Holding a small protein against a surface of loops and exposed strands means covering greasy side chains without stranding the polar groups between them. That was the problem at this site on a cyanovirin-N domain-containing protein from Sphingomonadales, where proline, isoleucine and leucine sat close to asparagine, arginine and lysine.

Target sequence: MILSATGTVAQDRDRDDGYYGGMDLHLVCYGEGEKPNVQTVPIFHWSRRHHEFDTDYATVMSRRQFDSIVQIDIHGDEGHIWLPKKLIPPIHSGGQDGWWELHDLQVGYSEIHAKYRLNGLNKPKVKINRQTGHISVDGIEDFRGTCEEHNSGEQRRF

Starting binder, a 64-residue minibinder: QIEYYIRALEFQVRIKRIVLEEKFDDLEANGGGDEEFREVFREFNENLRELYRDFREVLREENQ

The two are predicted to dock like this:
């Protein structure tokens, strides 16, 4: 039975020490992505004389939701998140084949926390509840869903 | 092609400017001092410089 990688599962219980390194997890998370949708409604105040153009677009911000999937890959104290194209902004740096490195990775007994960087103004935060399997990714593009471990037993979600 | 990335840049900056203004409003409502405003603004400018570097890098890759 290979329910836990190297007995790390037993070390992840609340009563063990606070050491969380040496874990291997691969999670597939199904849910819903959300991205901002900015609609431009022109409000024309055009002045020919001044060539001033205050096309303030009445900025109607809405959010567009779509079915989506992300993946989390954790090996030891390193991790990566896989993102579909709809969760990747046009301006991005880093990343390889849809995988971005996780930073500040903290694997707790009840929650996993991490961050990743898509660009200078888009640095999403990842939170995973290990008991419920719920994941949230909070950035300019958001994701909410539920994760399953590919090789997990049925006793614990992961 | 370059116009697409310019529009993407403008869109992202606009969103984050709105978030910044909301942060300033929150600081003012909670009695924030000048140091707190300066720190928030300094962090935003650092992140904005990073974004401009990311933007230039994307443009260079598209010109290959």
């Amino acid at each position: 039975m290979i329910l836990s990688a190297t007995g790390t599962v037993a070390q992840d219980r609340d009563r063990d020490d606070g050491y969380y390194g040496g874990m291997d997890l691969h999670l597939v998370c199904y849910g819903e992505g959300e991205k901002p949708n900015v609609q431009t409604v022109p409000i024309f105040h055009w002045s020919r004389r001044h060539h001033e153009f205050d096309t303030d677009y009445a900025t109607v911000m809405s959010r567009r939701q779509f079915d989506s999937i992300v993946q989390i890959d954790i090996h030891g104290d390193e991790g990566h998140i896989w993102l579909p194209k709809k969760l990747i902004p046009p301006i991005h740096s880093g990343g390889q084949d849809g995988w971005w490195e996780l930073h500040d990775l903290q694997v707790g007994y009840s929650e996993i926390h991490a961050k990743y960087r898509l660009n200078g103004l888009n640095k999403p935060k990842v939170k995973i509840n290990r008991q419920t399997g719920h994941i949230s990714v909070d950035g300019i593009e958001d994701f909410r869903g539920t994760c399953e471990e590919h090789n997990s037993g049925e006793q614990r979600r992961f | 092609q370059i116009e697409y990335y310019i529009r993407a840049l403008e869109f992202q900056v606009r969103i984050k400017r709105i978030v910044l203004e909301e942060k300033f409003d929150d600081l003012e409502a909670n009695g924030g001092g000048d140091e707190e405003f300066r720190e928030v603004f300094r962090e935003f400018n650092e992140n904005l410089r990073e974004l401009y570097r990311d933007f230039r890098e994307v443009l260079r890759e598209e010109n290959q």

The binder met the site with two helices. Helix 1 reached the target's strand residues P36, V38 and M61 and loop residues including P90, I91 and I140. Helix 2 lay mainly along the target loop from R117 to K123.

All structures and binding effects here were model predictions, and experiments might show otherwise. Each new design was built from, and compared with, the best one so far: the working design.

## Design 1: L51W

L51, on the binder's helix 2, rested against target N119 and L121. For the L51W variant, predicted affinity declined sharply. No reliable bound arrangement emerged, perhaps because tryptophan's double ring was too bulky for this spot. Leucine stayed.

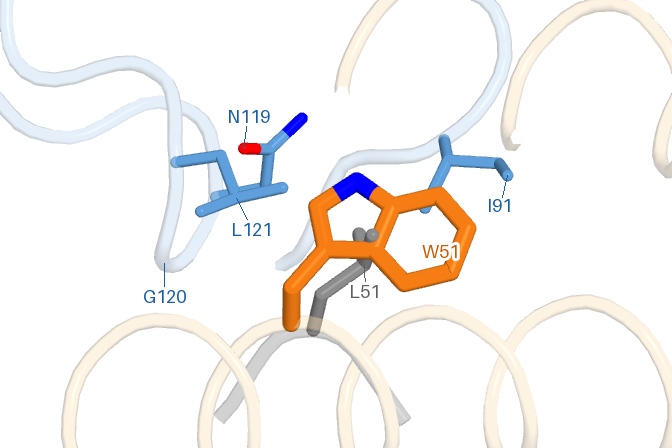
L51W, with the old side chain in gray, the new one in orange, and target I91, N119, G120 and L121 in blue. In every panel, a dashed line is a polar contact in that particular model; only those that persist from model to model count as bonds in the text.

## Design 2: F55D

One helical turn along, binder F55 leaned on target I91. F55D, applied to the working design, yielded a far looser predicted binder. The complex could not be modelled with confidence, and the substitution was dropped. Aspartate probably made a poor partner for isoleucine, since burying a charge against hydrocarbon is costly.

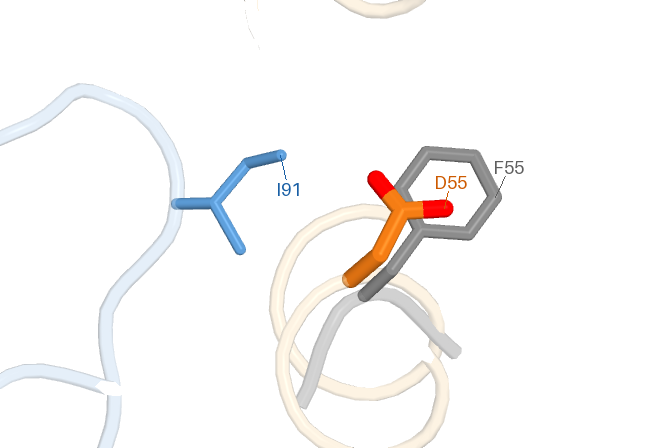
F55D beside target I91.

## Design 3: N45L and D54E

On helix 2, N45 had no lasting contact with the target. D54 touched target S93 and N119, formed a salt bridge with R117 and hydrogen-bonded to the G120 backbone. In the presence of N45L and D54E, modelled binding appeared diminished, and neither was kept.

E54 preserved the aspartate's interactions and added a hydrogen bond to target S93. Elsewhere, target V38 traded binder F11 for I15. These contacts did not explain the decline.

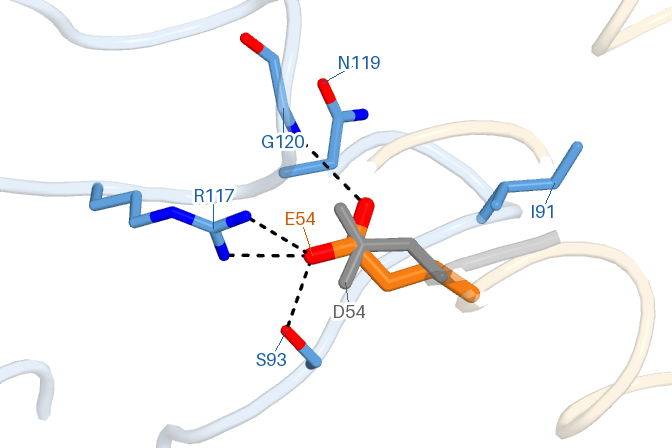
D54E with target S93, R117, N119 and G120.

## Design 4: K16R, L48A, E50S and L51F

K16, on helix 1, lay against target L121 and I140 and hydrogen-bonded to the L121 backbone. On helix 2, L48 grazed target L121, E50 formed salt bridges with target R117 and K123, and L51 met target N119 and L121. With K16R, L48A, E50S and L51F together, expected binding was much weaker than the working design's.

F51 reached target I91, but the binder shifted. R16 lacked the contact with target I140, and binder Y5 left target P90. No single substitution could be blamed, and the set was discarded.

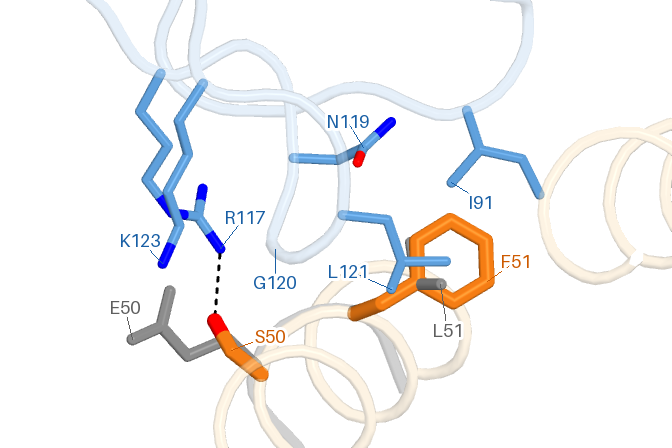
L51F and E50S with target I91, R117, N119, L121 and K123.

## Design 5: L51F

Here L51F came alone, replacing the leucine beside target N119 and L121. On the prediction, I'd call it a winner for binding, and it entered the working design.

The phenyl ring kept those partners and added target I91 and G120, plausibly filling space between two loops that leucine had left open. That pointed to the accompanying substitutions, or their combination with F51, as the trouble in design 4.

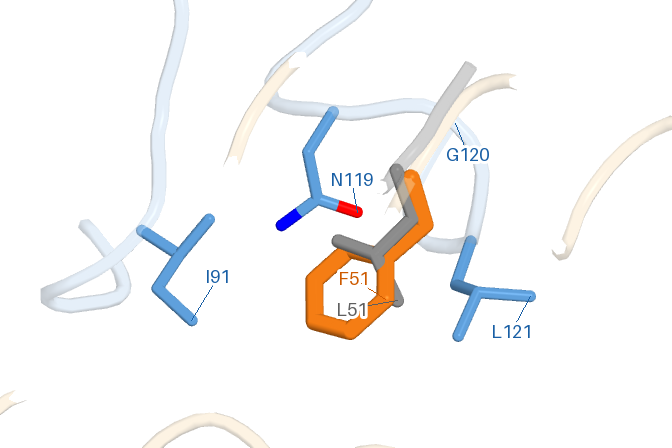
L51F among target I91, N119, G120 and L121.

## Design 6: R14K, K16E, E50R and F51M

On helix 1, R14 touched target V38 and T59, and K16 touched target L121 and I140. Binder E50 paired with target R117 and K123, while F51 spanned the loops. The variant carrying R14K, K16E, E50R and F51M was predicted to engage the target far less strongly than the working design did.

It had no trustworthy placement and was set aside. E50R may have been repelled by the target's positive side chains, though the lost ring or the other changes could also have mattered.

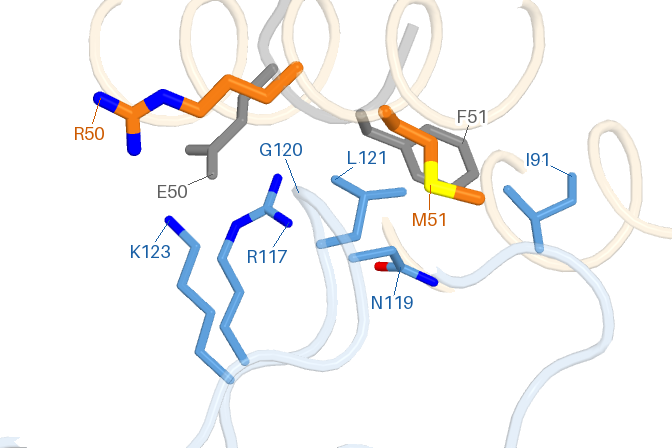
F51M and E50R with target I91, R117, L121 and K123.

## Design 7: L9F and K16M

Binder L9, on helix 1, only brushed target I91, while K16 lay across target L121 and I140. For the variant with L9F and K16M, computed affinity improved, and both were carried forward.

F9 now sat firmly against target I91, and M16 covered the same residues as lysine without bringing a charge. Either could have helped by better matching a nonpolar surface.

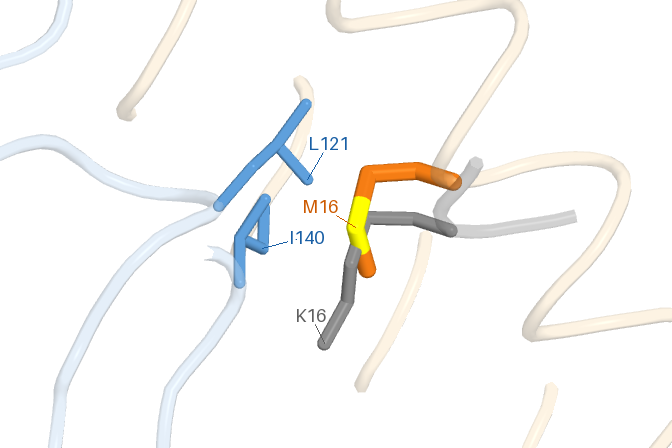
K16M beside target L121 and I140.

## Design 8: I15V and V19M

On helix 1, I15 contacted target P36 and V38, whereas V19 had no regular partner. Applying I15V and V19M yielded a binder predicted to be about equivalent to the working design, which stayed unchanged.

The shorter V15 retained target P36 but lost V38, and M19 found no stable contact. Isoleucine's extra carbon seemed dispensable.

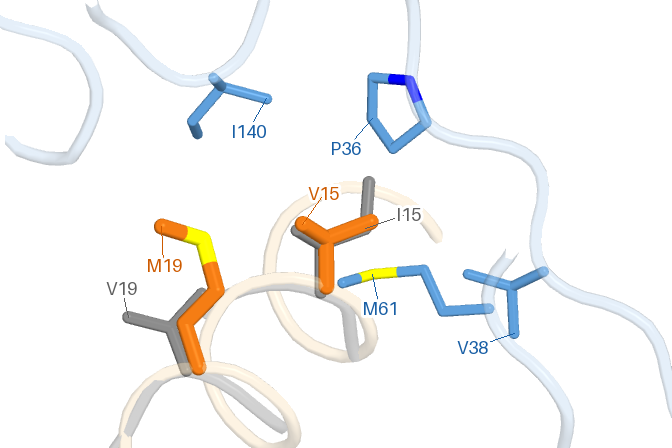
I15V and V19M with target P36, V38, M61 and I140.

## Design 9: F51N

Binder F51 nestled among target I91, N119, G120 and L121. In the presence of F51N, predicted binding appeared greatly diminished. Asparagine reached only target G120 and L121, and was probably too small and polar to replace the ring. Phenylalanine remained.

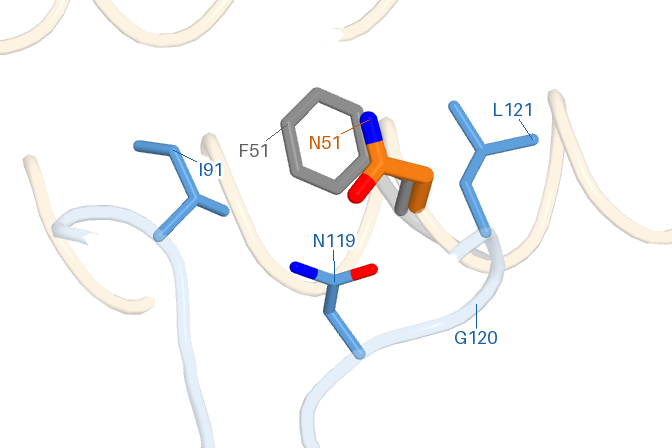
F51N with target I91, N119, G120 and L121.

## Design 10: A8W, F9V, R14S and I15M

Along helix 1, A8 sat against target P90 and I91, F9 against target I91, and I15 against target P36 and V38. R14 touched target V38 and hydrogen-bonded to T40. For the variant combining A8W, F9V, R14S and I15M, expected binding was far weaker than the working design's, so it went no further.

W8 touched only target P90, S14 lost steady contact, and M15 merely skimmed target M61. Tryptophan in alanine's place may have disturbed the helix's close fit, but it was never tested alone.

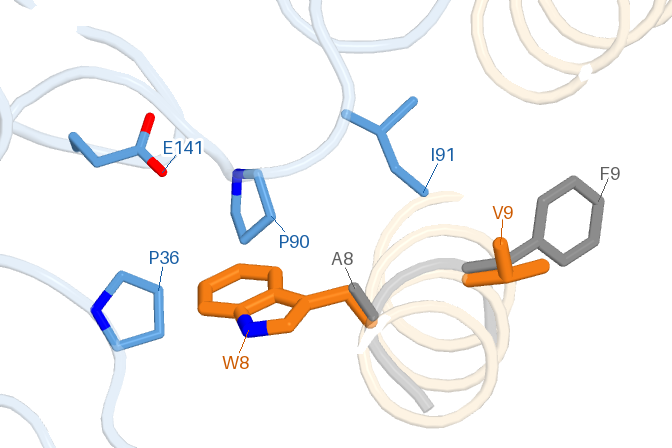
A8W and F9V, with the old binder laid onto the new pose, near target P36, P90, I91 and E141.

## Design 11: F51W

F51W enlarged the binder ring lying between target I91 and the N119 to L121 stretch. I'd call it a heavy loser for predicted binding, and it was not adopted.

W51 touched the same residues, but binder F9 came off target I91 and binder M16 came off target I140. Together with design 1, this suggested that tryptophan could fit only at the expense of packing elsewhere.

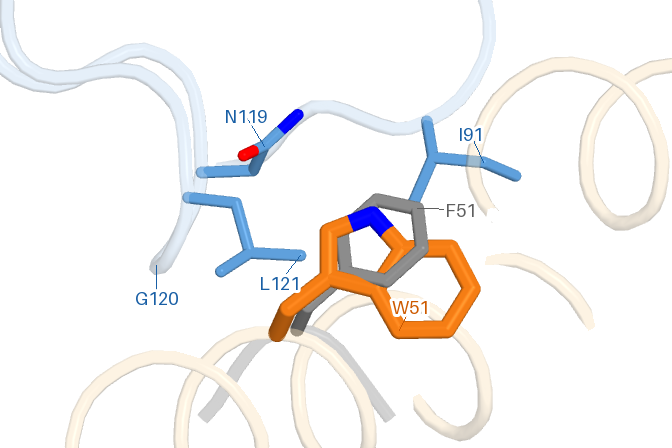
F51W among target I91, N119, G120 and L121.

## Design 12: R14H

Binder R14 lay on target V38 and hydrogen-bonded to T40. In the model, the R14H variant engaged the target about as strongly as the working design did. Histidine made only glancing contact with target V38 and T59, so the arginine's hydrogen bond probably contributed little. The working design was retained.

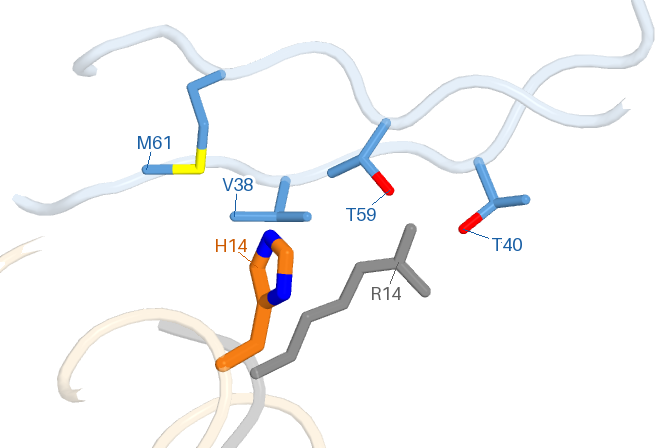
R14H near target V38, T40, T59 and M61.

## Design 13: E50S

Binder E50 touched target G120 and paired its charge with R117 and K123. For the E50S variant, predicted affinity held roughly steady, and glutamate stayed.

Serine offered just a hydrogen bond to target R117. The salt bridges were apparently worth little overall, as often happens where water competes for the charges.

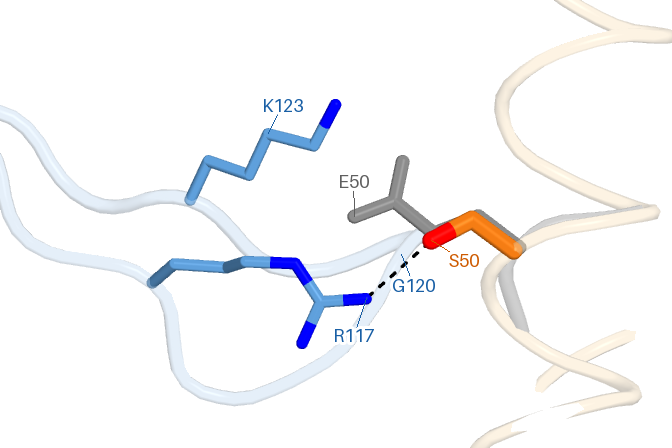
E50S with target R117, G120 and K123.

## Design 14: Y5V and D54H

Y5, early in helix 1, covered target P90, while binder D54 engaged target R117, N119 and the G120 backbone. Y5V and D54H, applied together, yielded a much looser binder in the prediction and were rejected.

No dependable complex was found. Histidine lacks aspartate's negative charge and valine lacks a ring to lay against proline, so either loss could have been responsible.

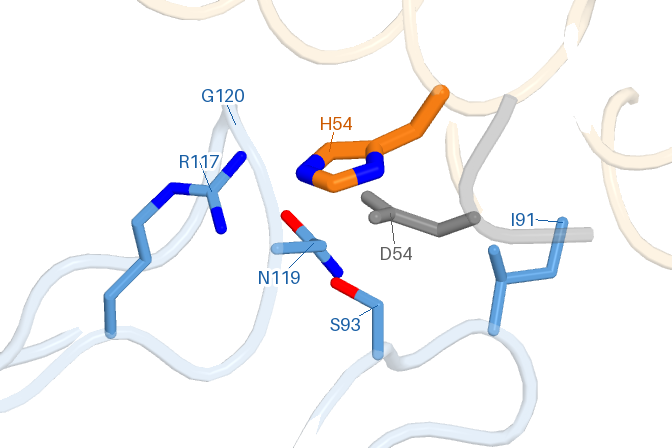
D54H with target S93, R117, N119 and G120.

## Design 15: F11H and E50Q

F11, on helix 1, rested on target V38, and binder E50 still paired with target R117 and K123. With F11H and E50Q present, computed binding appeared essentially unaffected, and neither was taken up.

H11 lightly brushed target P36, N37 and V38, and Q50 hydrogen-bonded to target K123. Again, position 50 seemed not to need a charge.

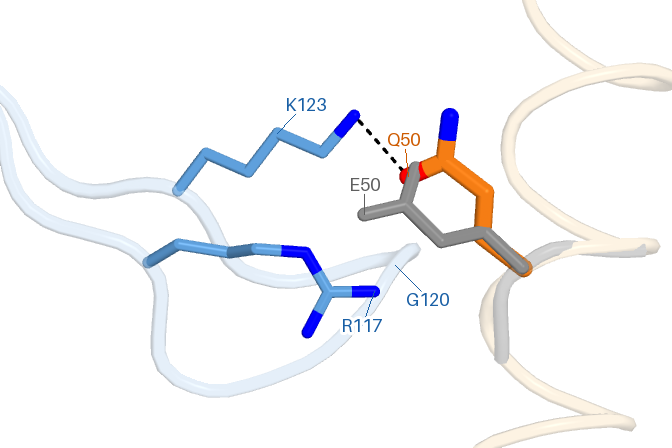
E50Q beside target R117, G120 and K123.

## Design 16: Q12T, R14L, I15V and N47G

On helix 1, Q12 touched target L121, R14 met target V38 and T40, and I15 met target P36 and V38. On helix 2, N47 hydrogen-bonded to target K123. With Q12T, R14L, I15V and N47G, expected binding was stronger than the working design's, and all four were kept.

T12 held on to target L121, L14 lay against target V38 and T59, and V15 retained target P36. G47 gave up the hydrogen bond, while binder F44 regained target L121. Trading long polar side chains for compact or nonpolar ones may have let the helices settle better, though the credit could not be divided.

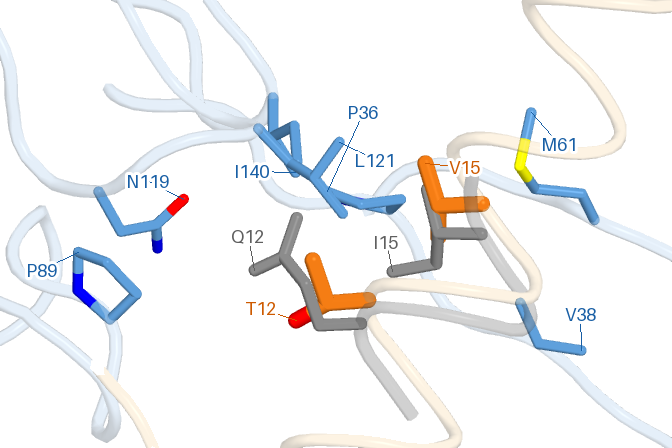
I15V and Q12T with target P36, V38, N119, L121 and I140.

## What this target wants

Design 16 was the best overall, with far better predicted binding than the start. It carried L9F, Q12T, R14L, I15V, K16M, N47G and L51F.

Final sequence: QIEYYIRAFEFTVLVMRIVLEEKFDDLEANGGGDEEFREVFREFNEGLREFYRDFREVLREENQ

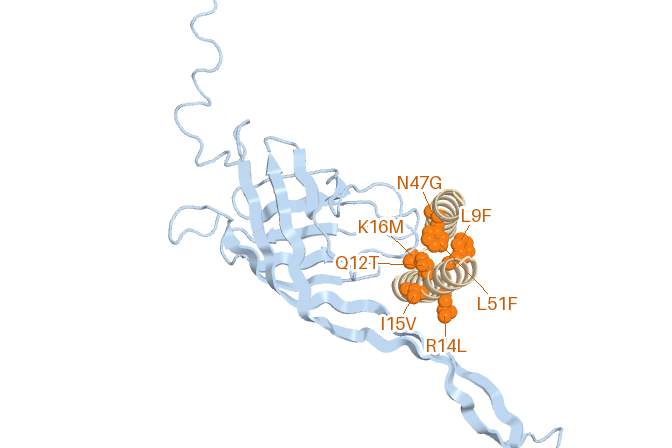
The final complex, with the target in pale blue, the binder in pale orange and side chains that differ from the start as orange spheres.

The predictions favored a well-fitted nonpolar face around target I91 and L121. Phenylalanine was the best residue tried at binder position 51, and F55 also appeared important. On helix 1, the favored design placed Y4, Y5, a small A8 and F9 around target P90 and I91, with M16 over target L121 and I140. At the polar edge it kept D54 against target R117 and the G120 backbone, although that aspartate was only ever changed alongside other residues.

Binder positions 11, 14 and 15, facing the target's strands, ended up nonpolar but tolerated other side chains, and position 50 accepted neutral polar ones. The predictions argued most clearly against tryptophan or asparagine at 51 and aspartate at 55. Less directly, they discouraged bulk at 8 and charge reversals at 16 and 50.